# Substitutions in a nanobody against a histidine kinase

A glutamate projects from a helix of the target, a histidine kinase from Pseudomonadota, with another glutamate beside it and a hydrophobic patch close by. The binder modelled against this surface is a 121-residue nanobody. Every structure and binding outcome described here is computed rather than measured.

Target sequence: MRSAPPQILYIEDNPVNQLVVEELVAQRPHLQLSCSPDGASGLEAARRQHPQLILLDMQLPDMDGYEVMRLLQADALTAGIPCIALSANAMPEDIRRALAAGFAAYWTKPIDFKAFLAGLDERFPADA

Starting nanobody: QVQLVESGGALVQPGGSLRLSCAASGFTISGSQMRWYRQAPGKEREWVAGIIMRIGFTSYEDSVKGRFTISRDDARNTVYLQMNSLKPEDTAVYYCAKVERRPDYPPELYWGQGTQVTVSS

Predicted complex (target, then binder):
Amino acid sequence: MRSAPPQILYIEDNPVNQLVVEELVAQRPHLQLSCSPDGASGLEAARRQHPQLILLDMQLPDMDGYEVMRLLQADALTAGIPCIALSANAMPEDIRRALAAGFAAYWTKPIDFKAFLAGLDERFPADA
Amino acid sequence: QVQLVESGGALVQPGGSLRLSCAASGFTISGSQMRWYRQAPGKEREWVAGIIMRIGFTSYEDSVKGRFTISRDDARNTVYLQMNSLKPEDTAVYYCAKVERRPDYPPELYWGQGTQVTVSS
Repeated sequence: MRSAPPQILYIEDNPVNQLVVEELVAQRPHLQLSCSPDGASGLEAARRQHPQLILLDMQLPDMDGYEVMRLLQADALTAGIPCIALSANAMPEDIRRALAAGFAAYWTKPIDFKAFLAGLDERFPADA
Repeated sequence: QVQLVESGGALVQPGGSLRLSCAASGFTISGSQMRWYRQAPGKEREWVAGIIMRIGFTSYEDSVKGRFTISRDDARNTVYLQMNSLKPEDTAVYYCAKVERRPDYPPELYWGQGTQVTVSS
């Protein structure tokens, strides 16, 4: 059975960050990306799309990233989707808290383009 | 209705240069996100370069970086791809694309018809 391309959901309110990440992911034609501008729309999109990865900006206009994670985990449709926290905060306590809350990884902003793509390549390698 | 018309493709020798044009109608490029793709015979269409007009952000596939330059002319509503130091592996049909962002959904791409670039001696 042929599987659909891996779907990535990026939850981010800043349109510039959305556009930049879209251009980065476009460099990987085997991946698909969609962007949601707030937590509420991101939760809806996650239920609809059932993405293989959620990239979550921890600062959103309607709720914080920990509330989004809690709601994802509480919904059977989305509970198993790995979620990566994106944040400008780089203190070890912030990272430890996010990992303890169940985030699969914690990536700092501003986004390092090479590290971002390498992180995606590790999770979703292209067929060789 | 969104339309993209590529032109400028030609047969050139290795080391040569070409400038491709993508004339847009049905929208204004100044607020858009545009890309160049290429498709060599028997291969999948691949991303070459992109430009986010609002912020002037440009990006390039590694094999063309330093040789290709994406640019714009807002008055002519046209995007360009300047291709220098052309190599046989650059042979392909080159396509311009407009990115139509859809919140909560993957973006749609609107394609031109393509222009053939052939690099051979």

Numbering runs sequentially along each chain, without an antibody scheme. The glutamate is target E23, its neighbour is E22, and the patch comprises V16, L19, V20 and F113. The nanobody's CDR1 and CDR2 loops cover this region, while CDR3 reaches across to the target strand carrying C35. Each round makes substitutions in the parent sequence, meaning the best nanobody so far.

## Q33->R + T58->I

Binder Q33 in CDR1 hydrogen-bonds to and lies against target E23, while T58 in CDR2 has no lasting contact. Is this variant predicted to be the better binder?

No, it is predicted to be worse, and the parent sequence stays. The variant has no reliable modelled placement, so contacts cannot explain the loss.

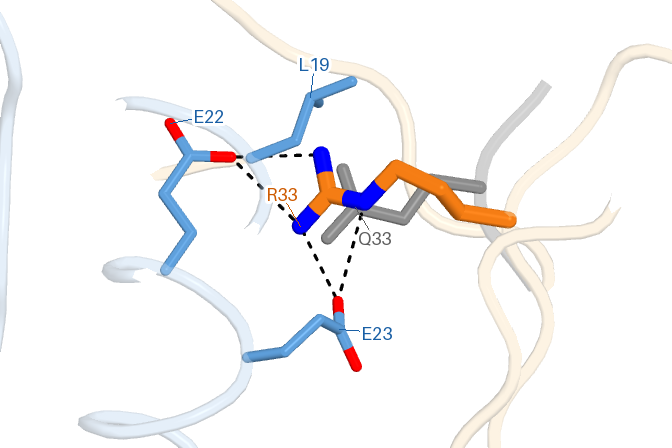
Q33->R beside target L19, E22 and E23, with the old side chain gray, the new one orange and target residues blue. These views use one predicted model apiece and draw its polar contacts as dashes; the text follows the consensus of the predictions, so the two can differ.

## F57->V + R101->H

Binder F57 in CDR2 rests on target V20, E23 and F113. R101 in CDR3 hydrogen-bonds to target Q18, touches L19 and forms a salt bridge with E22. What consequence do these substitutions have for binding?

Little: predicted binding is about the same, and neither is kept. V57 loses steady contact, while H101 hydrogen-bonds to target Q18 and E22 and also touches L19 and C35. A gain at one position may offset a loss at the other.

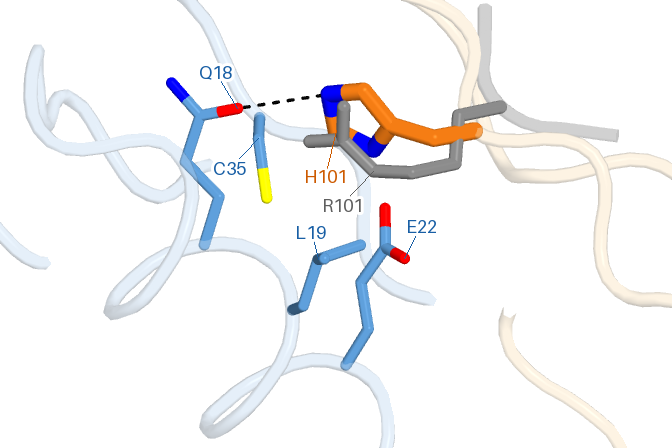
R101->H beside target Q18, L19, E22 and C35.

## D104->N

Binder D104 in CDR3 pairs backbone to backbone with target C35, hydrogen-bonds to S36, and bonds through its own backbone to R48 and Q49. Does asparagine improve or worsen binding?

It improves predicted binding greatly and enters the parent sequence. N104 keeps those bonds, adds one to target S41 and settles against S36. The amide can donate hydrogen bonds as well as accept them, which probably suits these serines better than a carboxylate does.

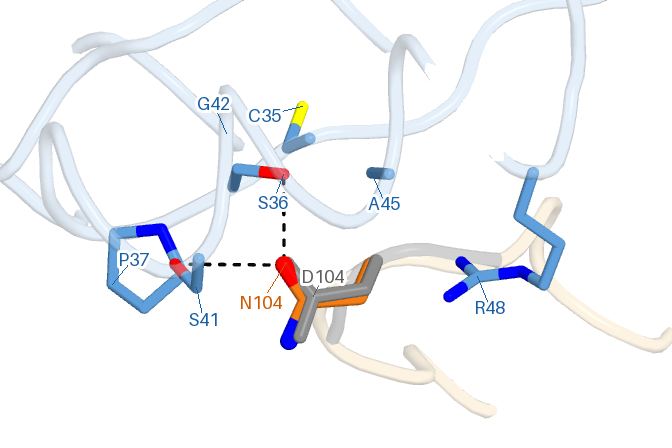
D104->N among target C35, S36, S41 and R48.

## Q33->R + M53->S

Binder Q33 hydrogen-bonds to target E23, and M53 in CDR2 makes no consistent contact. Is this pair a gain, a loss or a wash?

It is a large predicted loss and is dropped. R33 forms salt bridges with target E22 and E23 and touches L19, while S53 stays off the target. These contacts do not explain the result; perhaps methionine helps shape CDR2.

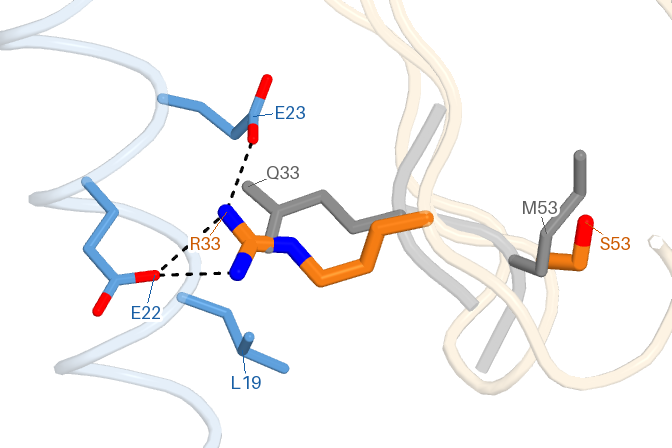
Q33->R + M53->S with target L19, E22 and E23.

## R35->H + Y105->W

Binder R35 in CDR1 forms a salt bridge with target E23 and touches A26. Y105 in CDR3 leans on target R48. Is the pair positive, negative or null for affinity?

It is strongly negative in the prediction, and the parent sequence stands. No dependable binding arrangement emerges. Histidine, shorter and mostly neutral, probably cannot maintain the salt bridge, though the bulkier tryptophan may also contribute.

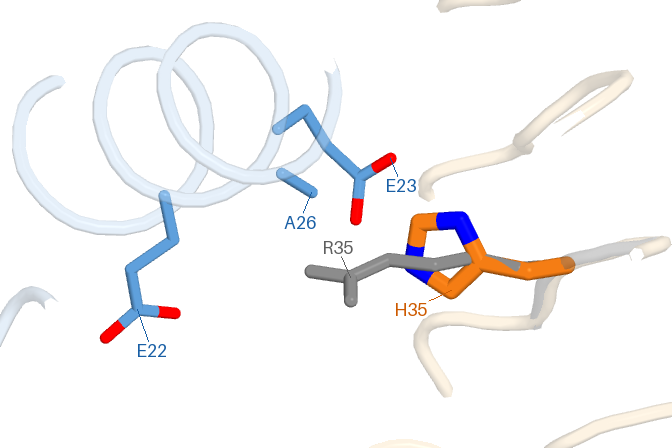
R35->H laid onto the earlier design's pose, near target E22, E23 and A26.

## R35->F + P106->Q

Binder R35 pairs with target E23, and P106 in CDR3 sits against target strand residues Q32 and S34. What do these substitutions do to the interaction?

They are predicted to loosen it greatly and are discarded. The nanobody's placement becomes uncertain. Phenylalanine has no charge to offer the glutamate, and glutamine lacks proline's rigidity, so either could be responsible.

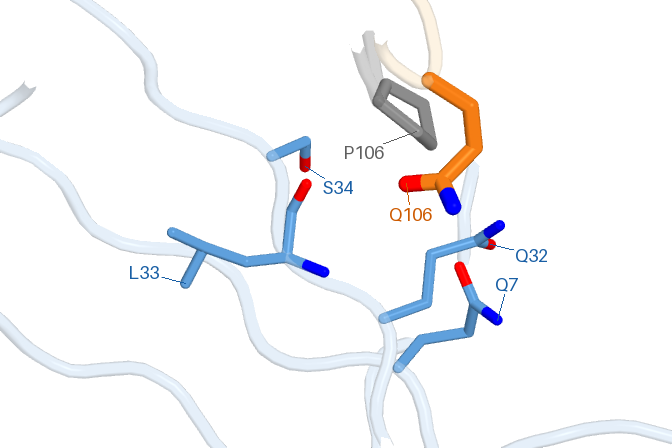
P106->Q laid onto the earlier design's pose, near target Q7, Q32, L33 and S34.

## S59->G

Binder S59 in CDR2 only grazes target E23 and Q27. Is the glycine variant predicted to be the better binder?

No, it is predicted to be far worse, so serine stays. G59 has no stable contact, although binder W47 gains a hydrogen bond to target E23 and binder F57 meets target V20. The contacts do not account for the loss; glycine may make this segment too flexible.

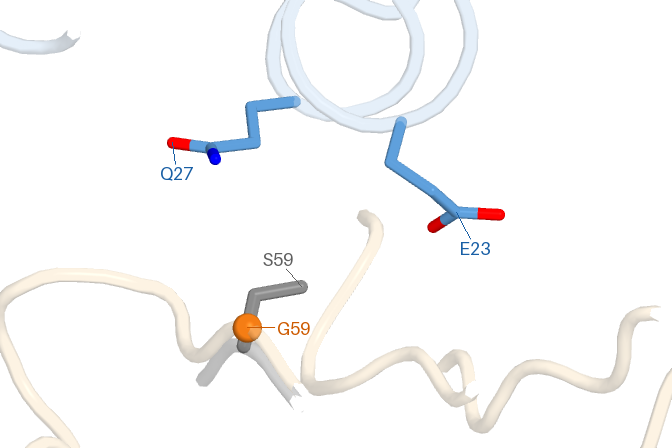
S59->G near target E23 and Q27.

## Q33->R + M34->V

Binder Q33 hydrogen-bonds to target E23, while its CDR1 neighbour M34 does not regularly meet the target. What consequence does this pair have for binding?

Predicted binding becomes stronger, and both substitutions join the parent sequence. R33 forms salt bridges with target E22 and E23 and hydrogen-bonds to the L19 backbone. Binder R101 gives up its bridge to target E22, which binder P107 now touches. V34 stays off the target. Since Q33->R fares poorly alongside other substitutions, context appears to matter, and neither change earns sole credit.

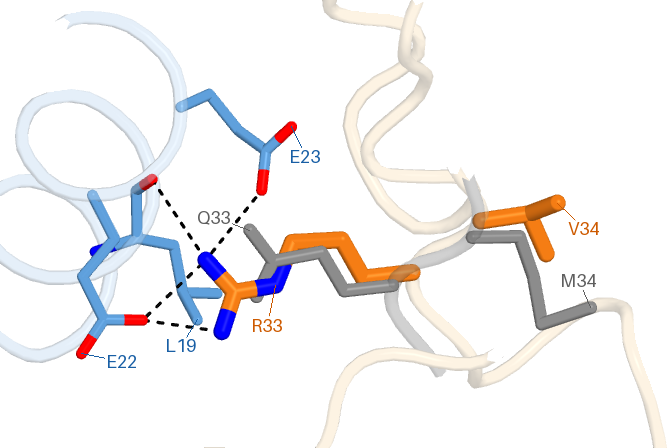
Q33->R + M34->V with target L19, E22 and E23.

## R33->Q + N104->D

Binder R33 bridges target E22 and E23, and N104 bonds to target S36 and S41. Does restoring their starting residues improve or worsen binding?

It worsens predicted binding greatly, and the reversal is dropped. Q33 keeps only a hydrogen bond to target E23, and D104 loses the bond to target S41 and the close fit against S36. V34, the only remaining change from the start, seems unable to sustain the gains alone.

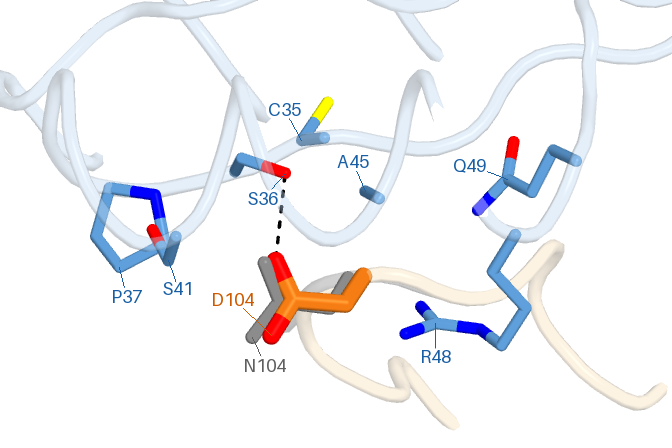
N104->D among target C35, S36, S41, R48 and Q49.

## R35->K + N104->L

Binder R35 contacts target E23 and A26, while the N104 side chain bonds to the target serines. Gain, loss or wash?

A large loss is predicted, with no trustworthy placement, and the parent sequence holds. Lysine keeps the charge but lacks arginine's reach and broad bonding group, while leucine's side chain cannot hydrogen-bond. Either might cause the loss.

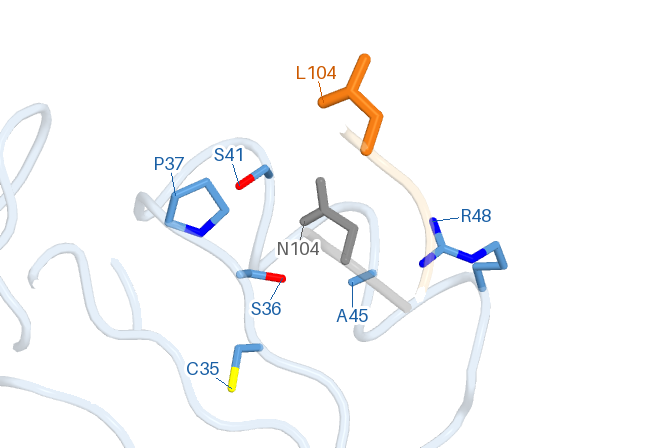
N104->L laid onto the earlier design's pose, near target C35, S36, S41 and R48.

## P103->I

Binder P103 in CDR3 lightly brushes target C35 and P37. Is isoleucine positive, negative or null for affinity?

It is negative, by the prediction, so proline stays. I103 rests on target P37, but binder N104 loses its bond to target S41 and its fit against S36. Proline probably holds the loop in a shape that positions its neighbour.

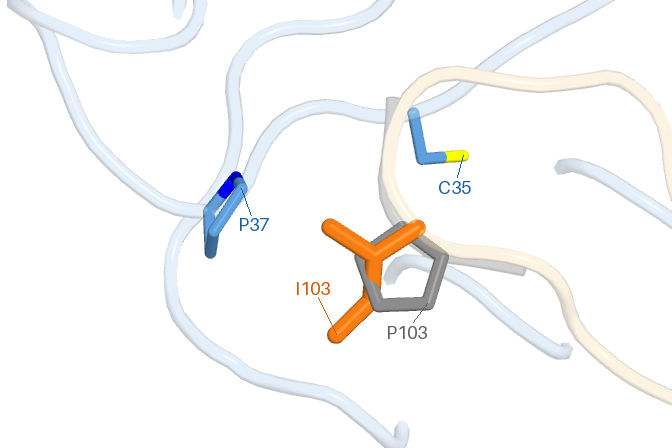
P103->I beside target C35 and P37.

## R33->G + N104->R

Binder R33 engages target L19, E22 and E23, and N104 nestles by target S36 and S41. What does this pair do to the interaction?

It loosens the modelled interaction greatly and is not kept. No convincing complex is predicted. Glycine removes a side chain from the helix face, and arginine may be too large for the space by the serines or be repelled by target R48.

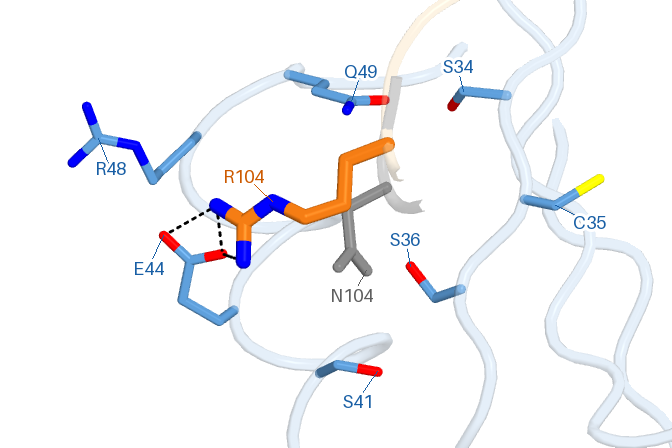
N104->R near target S36, S41, E44, R48 and Q49.

## R33->M

Binder R33 forms salt bridges with both target glutamates and bonds to the target L19 backbone. Is the methionine variant predicted to be the better binder?

No, it is predicted to be far worse, and the parent sequence is unchanged. M33 touches target L19 and E23 without polar bonds, while binder R101 regains its bridge to target E22. In this background, a long nonpolar chain seems a poor replacement beside the acids.

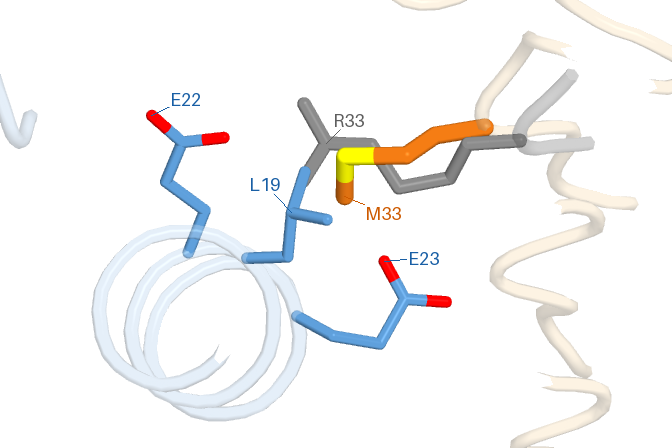
R33->M beside target L19, E22 and E23.

## R35->I + I52->L

Binder R35 pairs with target E23, and I52 in CDR2 fits against target L19, V20 and E23. What consequence do these substitutions have for binding?

Predicted binding becomes much weaker, and both are dropped. The variant cannot be placed reliably. Losing the salt bridge is a plausible cause, although leucine's different branching could also disturb the fit.

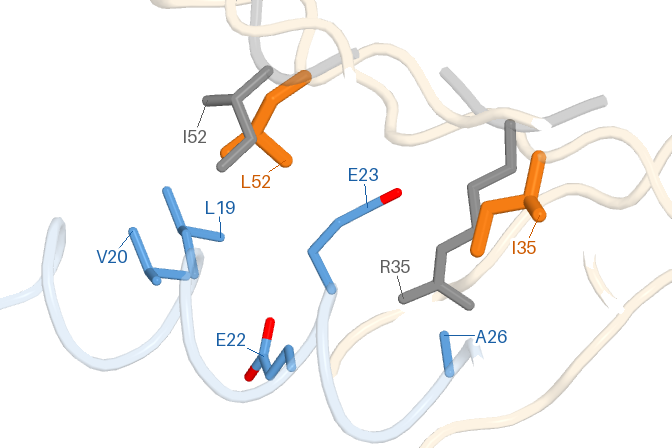
R35->I + I52->L with target L19, V20, E22, E23 and A26.

## R33->T + R54->T

Binder R33 spans target L19, E22 and E23, whereas R54 in CDR2 has no persistent contact. Do two threonines improve or worsen binding?

They improve predicted binding and pass into the parent sequence. T33 lies against target E23, and T54 just reaches target L19. Binder R101 recovers its salt bridge to target E22 and binder I55 meets target V16, though some packing elsewhere is lost.

Those recovered contacts also appear with R33->M, so they cannot be the whole explanation. Threonine's small polar side chain may fit well at 33, or replacing R54 may help; this round cannot separate the two.

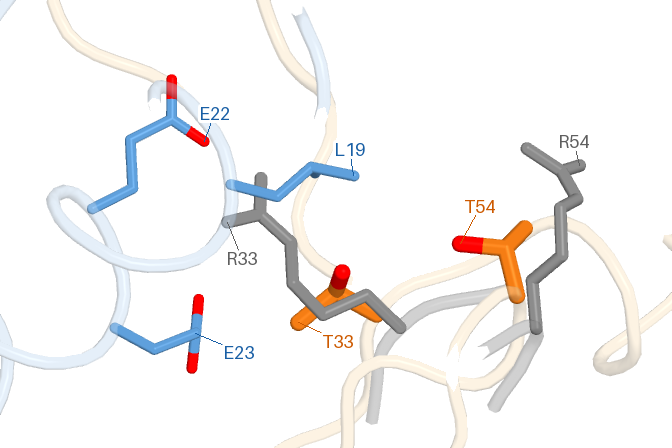
R33->T + R54->T with target L19, E22 and E23.

## S59->R + R101->T

Binder S59 skims target Q27, while R101 contacts target Q18, L19 and E22. Is this a gain, a loss or a wash?

It is a predicted loss and is not carried forward. R59 hydrogen-bonds to and rests on target Q27, but T101 makes only a hydrogen bond to target E22, and binder I55 leaves target V16. The new contact probably fails to repay what the shorter residue at 101 gives up.

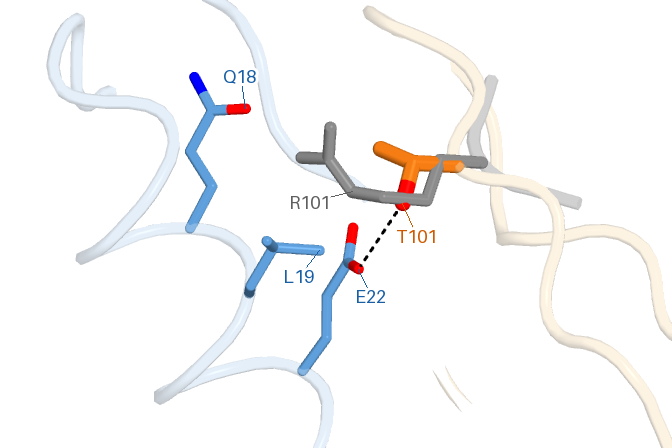
R101->T beside target Q18, L19 and E22.

## T33->G + N104->L

Binder T33 touches target E23, and N104 hydrogen-bonds to target S36 and S41. Is the pair positive, negative or null for affinity?

It is expected to be strongly negative, so the parent sequence stays. G33 loses steady contact, and binder I52 leaves target V20. L104 keeps the backbone pairing with target C35 and still touches S36, but bonds to neither serine. Both substitutions may contribute.

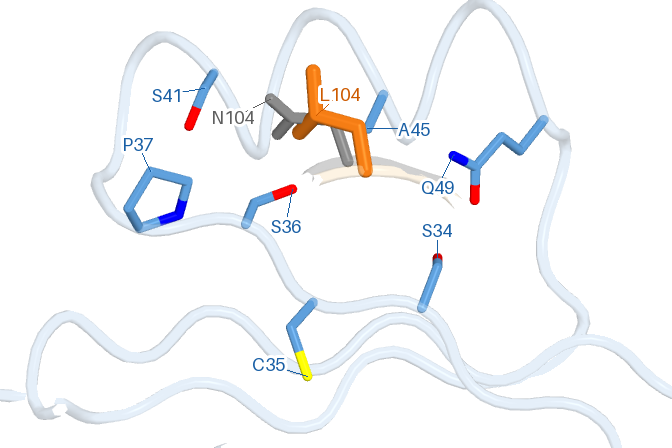
N104->L among target C35, S36, S41 and Q49.

## R35->N

Binder R35 forms its salt bridge with target E23 and lies against A26. What does asparagine do to the interaction?

It is predicted to loosen it greatly, and arginine is retained. The nanobody adopts a different pose, with N35 only grazing target Q27 and F113. This lone substitution suggests that the arginine helps fix the binder's orientation.

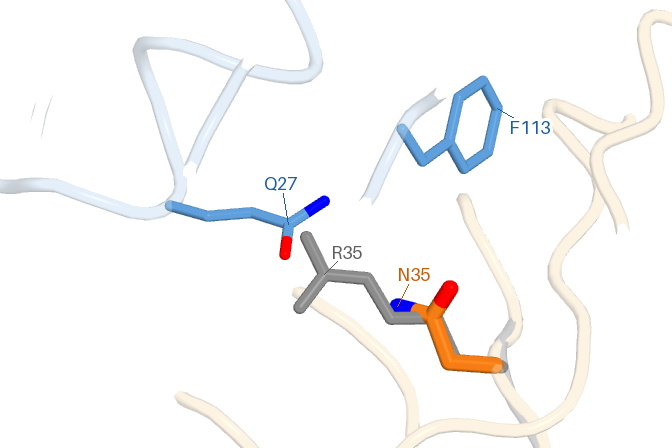
R35->N with the old binder laid onto the new pose, near target Q27 and F113.

## The resulting design and the target's preferences

The best design overall carries Q33->T + M34->V + R54->T + D104->N and is predicted to bind far better than the start, with a confidently modelled interface.

Final nanobody: QVQLVESGGALVQPGGSLRLSCAASGFTISGSTVRWYRQAPGKEREWVAGIIMTIGFTSYEDSVKGRFTISRDDARNTVYLQMNSLKPEDTAVYYCAKVERRPNYPPELYWGQGTQVTVSS

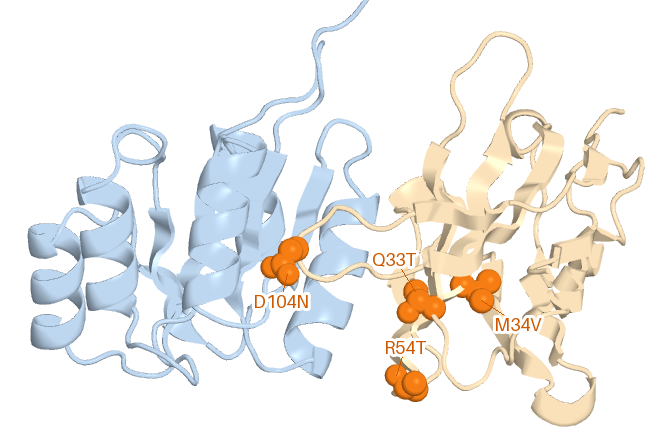
The whole final complex, with the target pale blue, the binder pale orange and side chains that differ from the start as orange spheres.

Along the target helix, the predictions favor arginine at binder position 35, paired with target E23. Position 101 suits a side chain that can bond to both target Q18 and E22: arginine serves, and histidine may too. Binder I52, I55 and F57 cover the hydrophobic patch, and framework W47 rests on target Q27. Position 33 depends on context, with arginine succeeding alongside V34, and threonine alongside V34 and T54.

Along the target strand, the predictions favor asparagine at binder position 104, whose backbone pairs with target C35 while its neutral amide bonds to S36 and S41. Binder P103 appears to position it, and Y105 and P106 supply the surrounding packing.

The predictions argue against replacing binder R35, placing methionine at 33 or glycine at 59, and returning aspartate to 104. Glycine at 33 and leucine or arginine at 104 also look unfavorable, though they are tested only in pairs.